The target was a DUF4145 domain-containing protein.

Target sequence: MDLFTLGAREIPPRDAVQECPDHVPENIKKVFDEAAICLSLNCFTASGAMFRLCLDITTKELLDQWINNNQTADPQPNSAQKGKLFNRIEFLIEKNVIPPDLKDFAHHIRLDGNDAAHDGSTEKDEAEDLLDFSELFLERIYTNQKQLELAQARRLARRSS

Starting binder sequence: GYRAPLERLVEILEGAEPGAGFSPRYSLFSFRSSFPEGSREPARRVASAFREVLRELQPPRRRVSPSPPELAEALREKLEREEQ

The predicted pose of the binder on its target:
């Protein structure tokens, strides 16, 4: 019996746990990783809450950066855009901080609150949607941008030599 | 049943550009956003099956996703076996 079948509810198999995208800041990666572990253990309520926290932390940092770089822009974010995850994401999409092709997905998932029974979806469905959105979101914000920066740096080094 | 949403997701996969830029979760997202009103059921069943296929085909430490044809074949096989 391998380690993955002994006490499976406490130590999930590695292939059952979604890995966080590359180049994500450590404080965000920690939350993502915990959420993914909860999902692999069928702790759907906990997993969903942790993915929402992951998005909440990330989008607050993105919003703070936007405000600091755009202090003279009008309008500034209002209280709902600062305080509610869905409204914050919509603001950041409008400002081209978050890619607009994620807008429809954000509208299809429940980012604020937990009311899975309202639309007939299960807590598992919501946790999996939140995993999908979080993974895509972090990949677009951090992973893809870093890969582009590294590729550009390699091109500049070749041209300079 | 789920044949219509299955064929829609397969169509999206078959149109996807293979290689390092391919994202299976983006294909799933495109499916969810483009399939009509039935995106709850049976589309959720197809989405769940696709997530299971992704887990089965992605070994640990993978940076490159399974190819779109591999995913389409595995998805078809999974849903047809379950119906039989």

All structures and effects described here are predictions from modelling, and none was tested by experiment.

## Mutant 1

S23W/R25Y/Y26W ranked lower than the starting design, which remained the template. Neither the original nor this version, with new aromatic side chains in and just before helix 2, could be placed reliably on the target, so contacts offered no explanation.

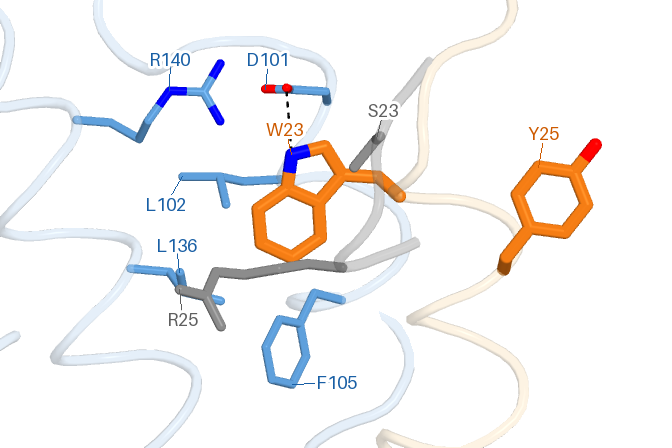
S23W and R25Y near target Phe105, Leu136 and Arg140, with the old binder overlaid on the new pose (old side chains gray, new ones orange, target residues blue). These views use one predicted model apiece and draw its polar contacts as dashes; the text follows the consensus of the predictions, so the two can differ.

## Mutant 2

Y26D/R44M/R51W was predicted to be damaging. It added an acid to helix 2 and removed two arginines from helix 3, but the binding mode stayed uncertain.

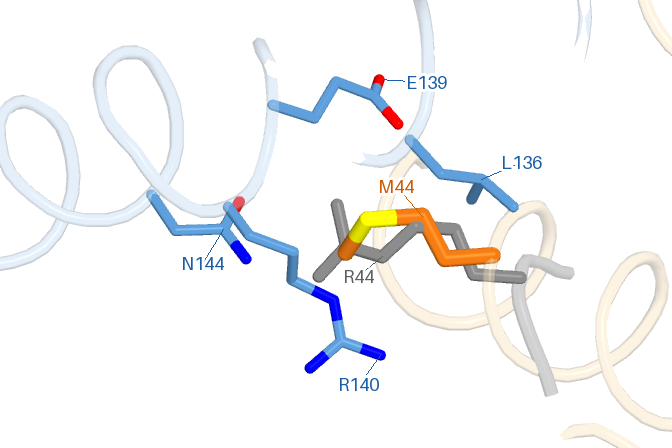
R44M near target Leu136, Glu139 and Arg140, with the old binder overlaid on the new pose.

## Mutant 3

Y26F/R51Q/R55Y/Q58L also ranked lower. Helix 3 became less positive and more hydrophobic, and again no dependable complex emerged.

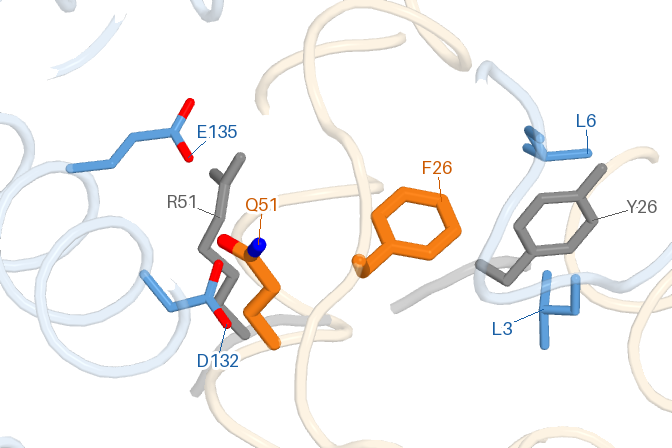
Y26F and R51Q near target Leu3, Leu6, Asp132 and Glu135, with the old binder overlaid on the new pose.

## Mutant 4

F29L ranked higher and became the template. The binder now adopted a defined position, with Leu29 of helix 2 resting against target Phe105, Asp132 and Leu136. Leucine probably fitted this largely hydrophobic patch better than the bigger, rigid phenyl ring.

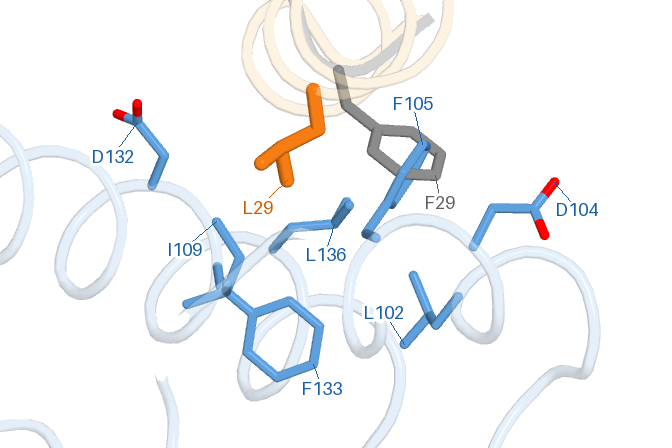
F29L beside target Phe105, Asp132, Phe133 and Leu136.

## Mutant 5

R25H/R51K/R55Q was predicted to be severely damaging. In the template, Arg25 of helix 2 hydrogen-bonded to target Gln18 and paired with Asp132. On helix 3, Arg51 formed salt bridges with target Glu128, Asp129 and Asp132, while Arg55 lay against target Ala16. The mutant had no reliable placement, perhaps because it offered these acids less charge and shorter side chains.

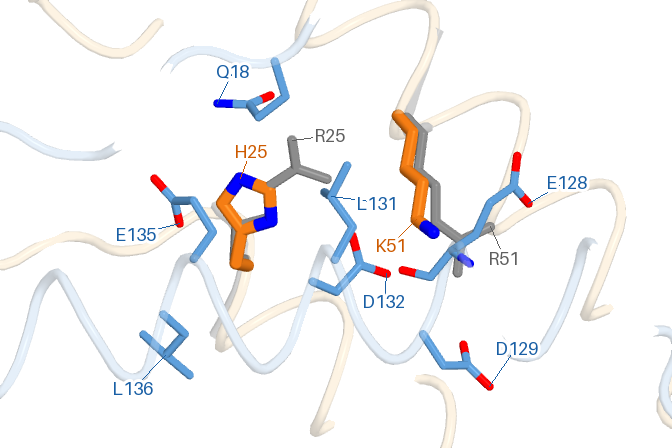
R25H and R51K near target Gln18, Glu128 and Asp132, with the mutant overlaid on the template's pose.

## Mutant 6

P59R was predicted to be advantageous and was kept. The loop proline had made no lasting contact, whereas arginine lay against target Arg14 and Asp15 and hydrogen-bonded to the Arg14 backbone. These gains apparently outweighed the nearby like charge and some lost packing elsewhere.

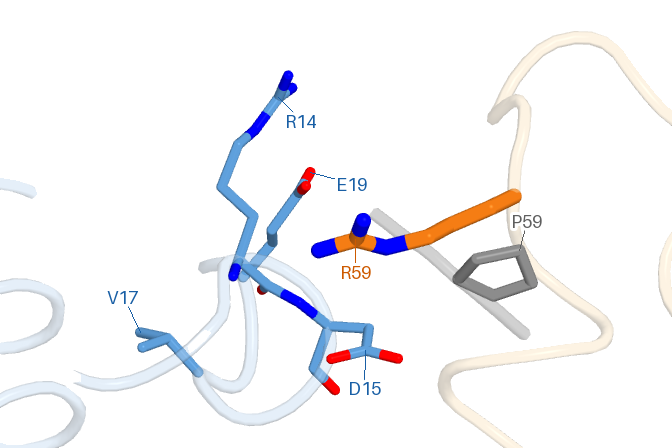
P59R beside target Arg14 and Asp15.

## Mutant 7

R32L/S33I/Q58R ranked higher and was carried forward. In helix 2, Ser33 had only grazed target Phe105 and His108, while isoleucine supplied a nonpolar surface against them. In helix 3, Arg58 replaced an unengaged glutamine and formed salt bridges with target Glu135 and Glu139. Leu32 gave up a salt bridge to target Asp129, but binder Arg44 took over that partner. The individual contributions could not be separated.

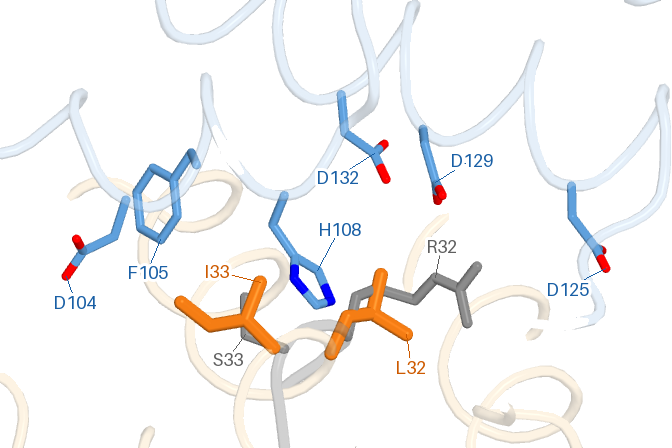
S33I and R32L beside target Phe105, His108 and Asp129.

## Mutant 8

E37K/E41R/R61S/E80A was predicted to be advantageous and became the template. Glu41 of helix 3 had sat close to target Asp125, and arginine turned that repulsion into a salt bridge, a plausible source of the gain. Loop residue 37, formerly brushing target His108, now placed a lysine near the like charge of target Arg110. Binder positions 61 and 80 made no lasting contact before or after.

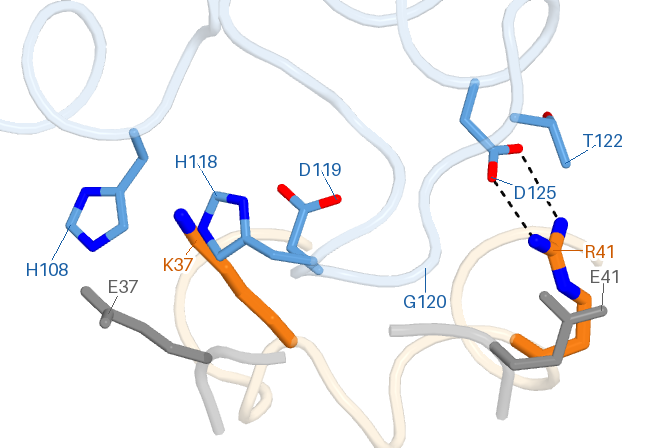
E37K and E41R near target His108, Asp119 and Asp125.

## Mutant 9

S23F/R25K/R63G ranked higher and was adopted. Where loop residue Ser23 had hardly reached the target, phenylalanine lay against target Leu136, Glu139, Arg140 and Asn144, probably burying more surface. Lys25 lost the hydrogen bond to target Gln18 but preserved the salt bridges with Asp132 and Glu135. Gly63 shed only marginal loop contacts, and binder Leu29 now also reached target Phe133.

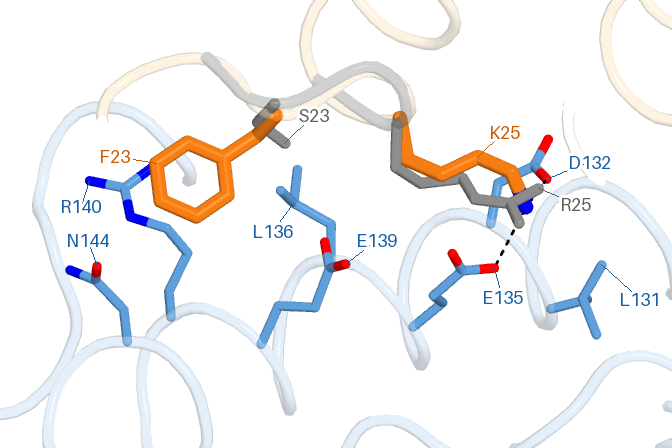
R25K and S23F beside target Asp132, Glu135, Leu136 and Arg140.

## Mutant 10

K25A/R41Y/R59H ranked far below the template. The replaced residues had all formed salt bridges: Lys25 with target Asp132 and Glu135, Arg41 with target Asp125, and Arg59, by this stage, with target Asp15. Losing these charges together probably explained why the complex was no longer well defined.

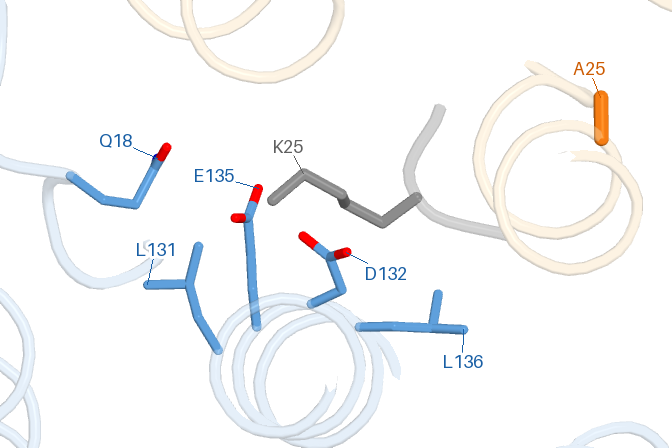
K25A near target Asp132 and Glu135, with the mutant overlaid on the template's pose.

## Mutant 11

F23S/L29F/I33A was predicted to be highly damaging. It removed the ring lying on target Leu136, restored the bulky residue at binder position 29, and shortened the side chain covering target Phe105 and His108. No credible binding mode remained, consistent with a need for closely fitted hydrophobic contacts.

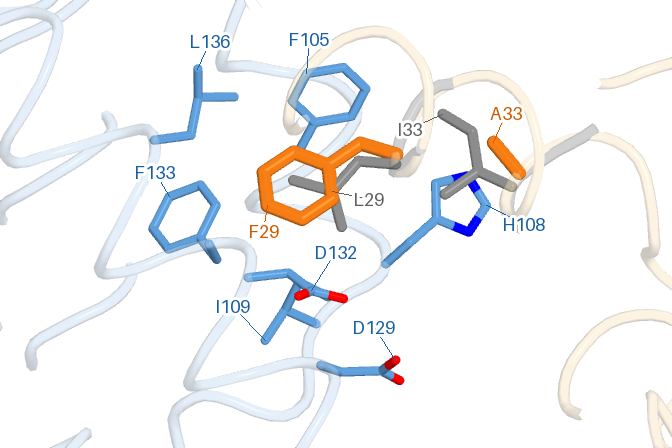
L29F and I33A near target Phe105, His108 and Leu136, with the mutant overlaid on the template's pose.

## Mutant 12

L32A/R40L/R58D ranked much lower. Binder Leu32 and Arg40 had only skimmed target Asp129 and His108, respectively, but Arg58 had paired with target Glu135 and Glu139. An aspartate facing those acids may have been the main reason the binder lost its defined position.

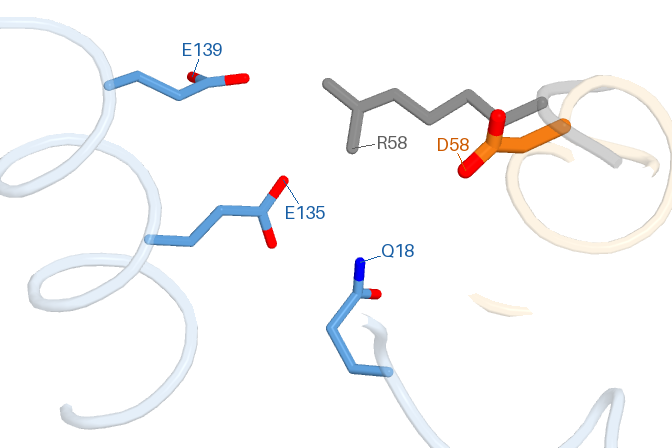
R58D near target Glu135 and Glu139, with the mutant overlaid on the template's pose.

## Mutant 13

K25F/R41K/R51K was predicted to be strongly damaging, leaving the binder's placement uncertain. Phe25 could not replace lysine's salt bridges with target Asp132 and Glu135. The new lysines in helix 3 conserved charge, but may have lacked arginine's reach toward target Asp125, Glu128 and Asp132.

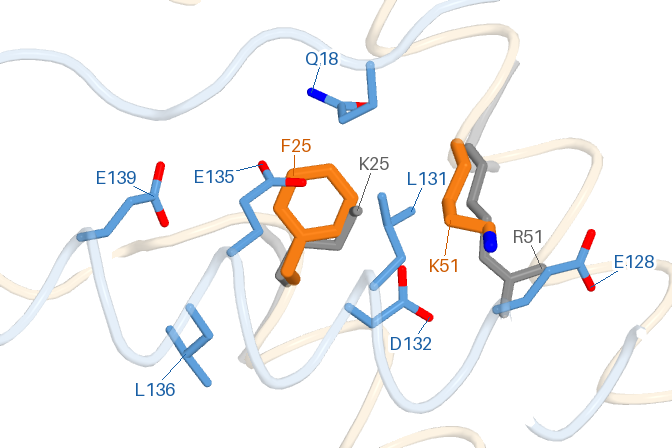
K25F and R51K near target Glu128, Asp132 and Glu135, with the mutant overlaid on the template's pose.

## Mutant 14

R40E ranked lower. Arg40 of helix 3 had made only glancing contact with target His108, and glutamate found no steady partner. Elsewhere, binder Lys37 left target Asp119, while binder Arg51 gained a salt bridge with target Asp129. The contacts gave no clear explanation, although negative charge may have been unfavorable near this acidic surface.

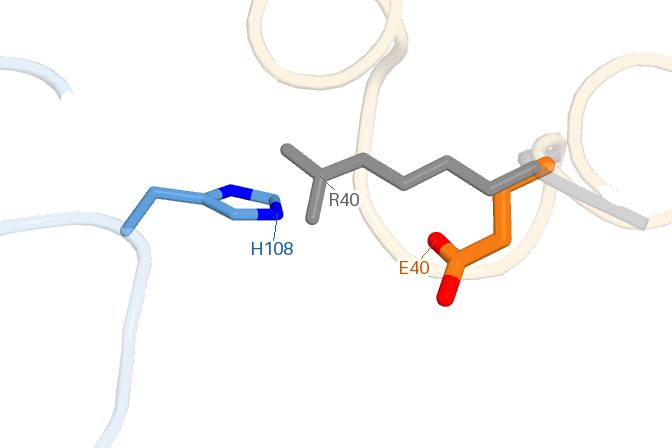
R40E near target His108.

## Mutant 15

R58M alone ranked far lower. Methionine retained a long, flexible chain but could not form salt bridges with target Glu135 and Glu139, and the complex became ill defined. This suggested that the charged group at binder position 58 was an important anchor.

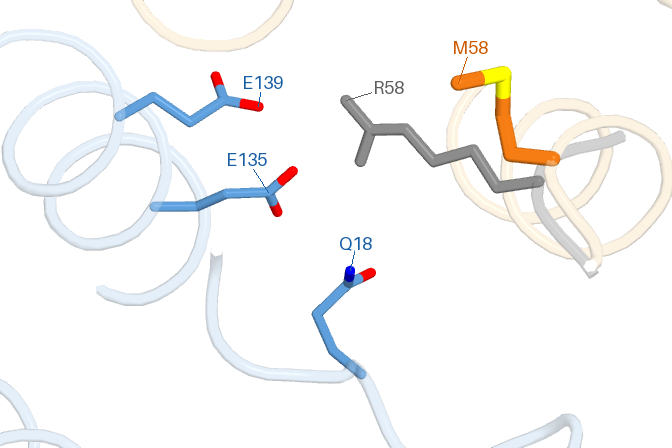
R58M near target Glu135 and Glu139, with the mutant overlaid on the template's pose.

## Mutant 16

R40L on its own was predicted to be damaging. Leucine brushed target Ser121 instead of His108, and binder Arg41 lost its salt bridge to target Asp125, despite gains elsewhere. Since both replacements of Arg40 ranked lower, its positive charge may have helped without a close partner.

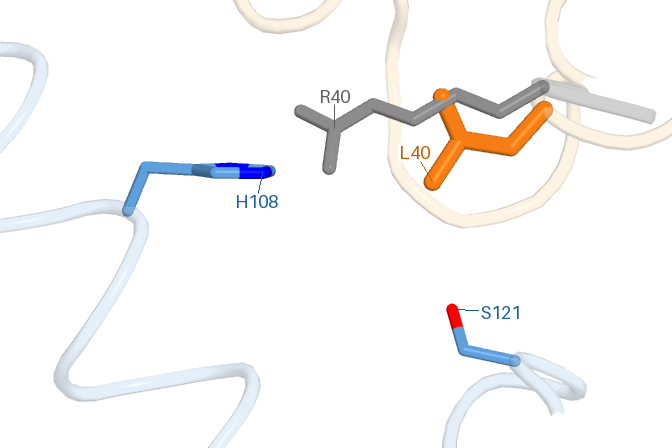
R40L near target His108 and Ser121.

## Mutant 17

L29I ranked far below the template. Isoleucine still met target Phe105, Asp132 and Leu136 but no longer reached Phe133. Binder Tyr26, Ser30 and Arg58 also lost contacts with target Asp101, Phe105 and Glu139, respectively. Branching closer to the backbone probably altered how helix 2 was seated.

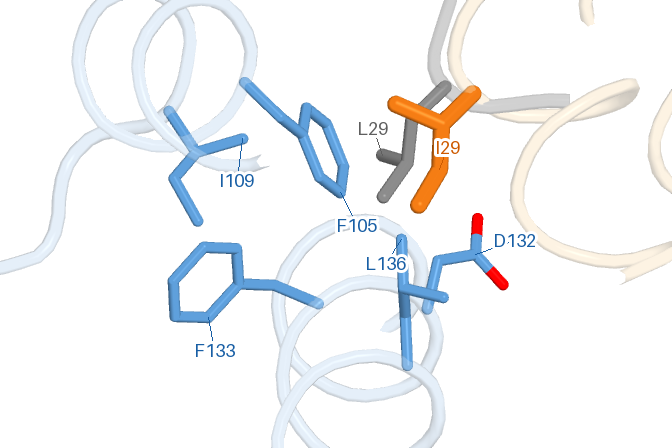
L29I beside target Phe105, Phe133 and Leu136.

## Mutant 18

L6V/F23S/I33S/K37E was predicted to be very damaging. Ser23 retained only a faint contact with target Leu136, and Ser33 kept target His108 but lost Asp104 and Phe105. Glu37 exchanged contact with target Asp119 for a salt bridge to Arg110, while binder Arg41 and Arg44 lost theirs to target Asp125. Position 6 in helix 1 stayed unengaged. The new pairing apparently could not offset the combined losses.

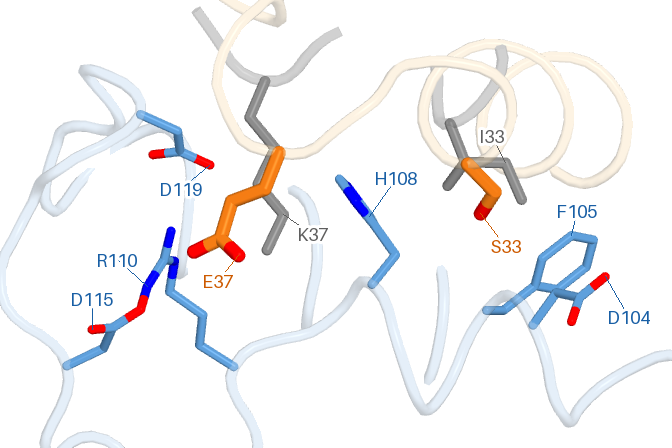
I33S and K37E near target Phe105, His108, Arg110 and Asp119.

## The resulting design

Mutant 9 was the best design overall, ranking far above the start with a confidently predicted interface. It carried S23F/R25K/F29L/R32L/S33I/E37K/E41R/Q58R/P59R/R61S/R63G/E80A.

Final binder sequence: GYRAPLERLVEILEGAEPGAGFFPKYSLLSFLISFPKGSRRPARRVASAFREVLRELRRPSRGVSPSPPELAEALREKLAREEQ

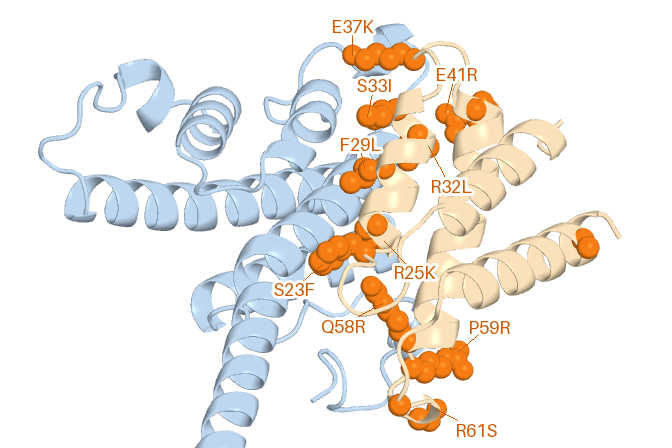
The final complex, with the target pale blue, the binder pale orange and side chains that differ from the start as orange spheres.

The predictions favored a closely fitted hydrophobic center over target Phe105, Phe133 and Leu136. Leucine at binder position 29 was preferred to both phenylalanine and isoleucine. Around it, Tyr26 and Ser30 added packing, and large nonpolar residues were favored at 23 and 33, although Phe23 and Ile33 were tested only alongside other mutations.

Beyond this center, the predictions favored long, positive side chains facing the target's acids. The clearest case was binder Arg58, opposite target Glu135 and Glu139. Binder Lys25, Arg41, Arg44 and Arg51 covered the target's acidic stretch from Asp125 to Glu135, while binder Arg55 and Arg59 engaged target Asp15. The changes to avoid were neutralizing or reversing such charges, even at the peripheral Arg40, shrinking the hydrophobic side chains at 23 and 33, and altering the shape of Leu29.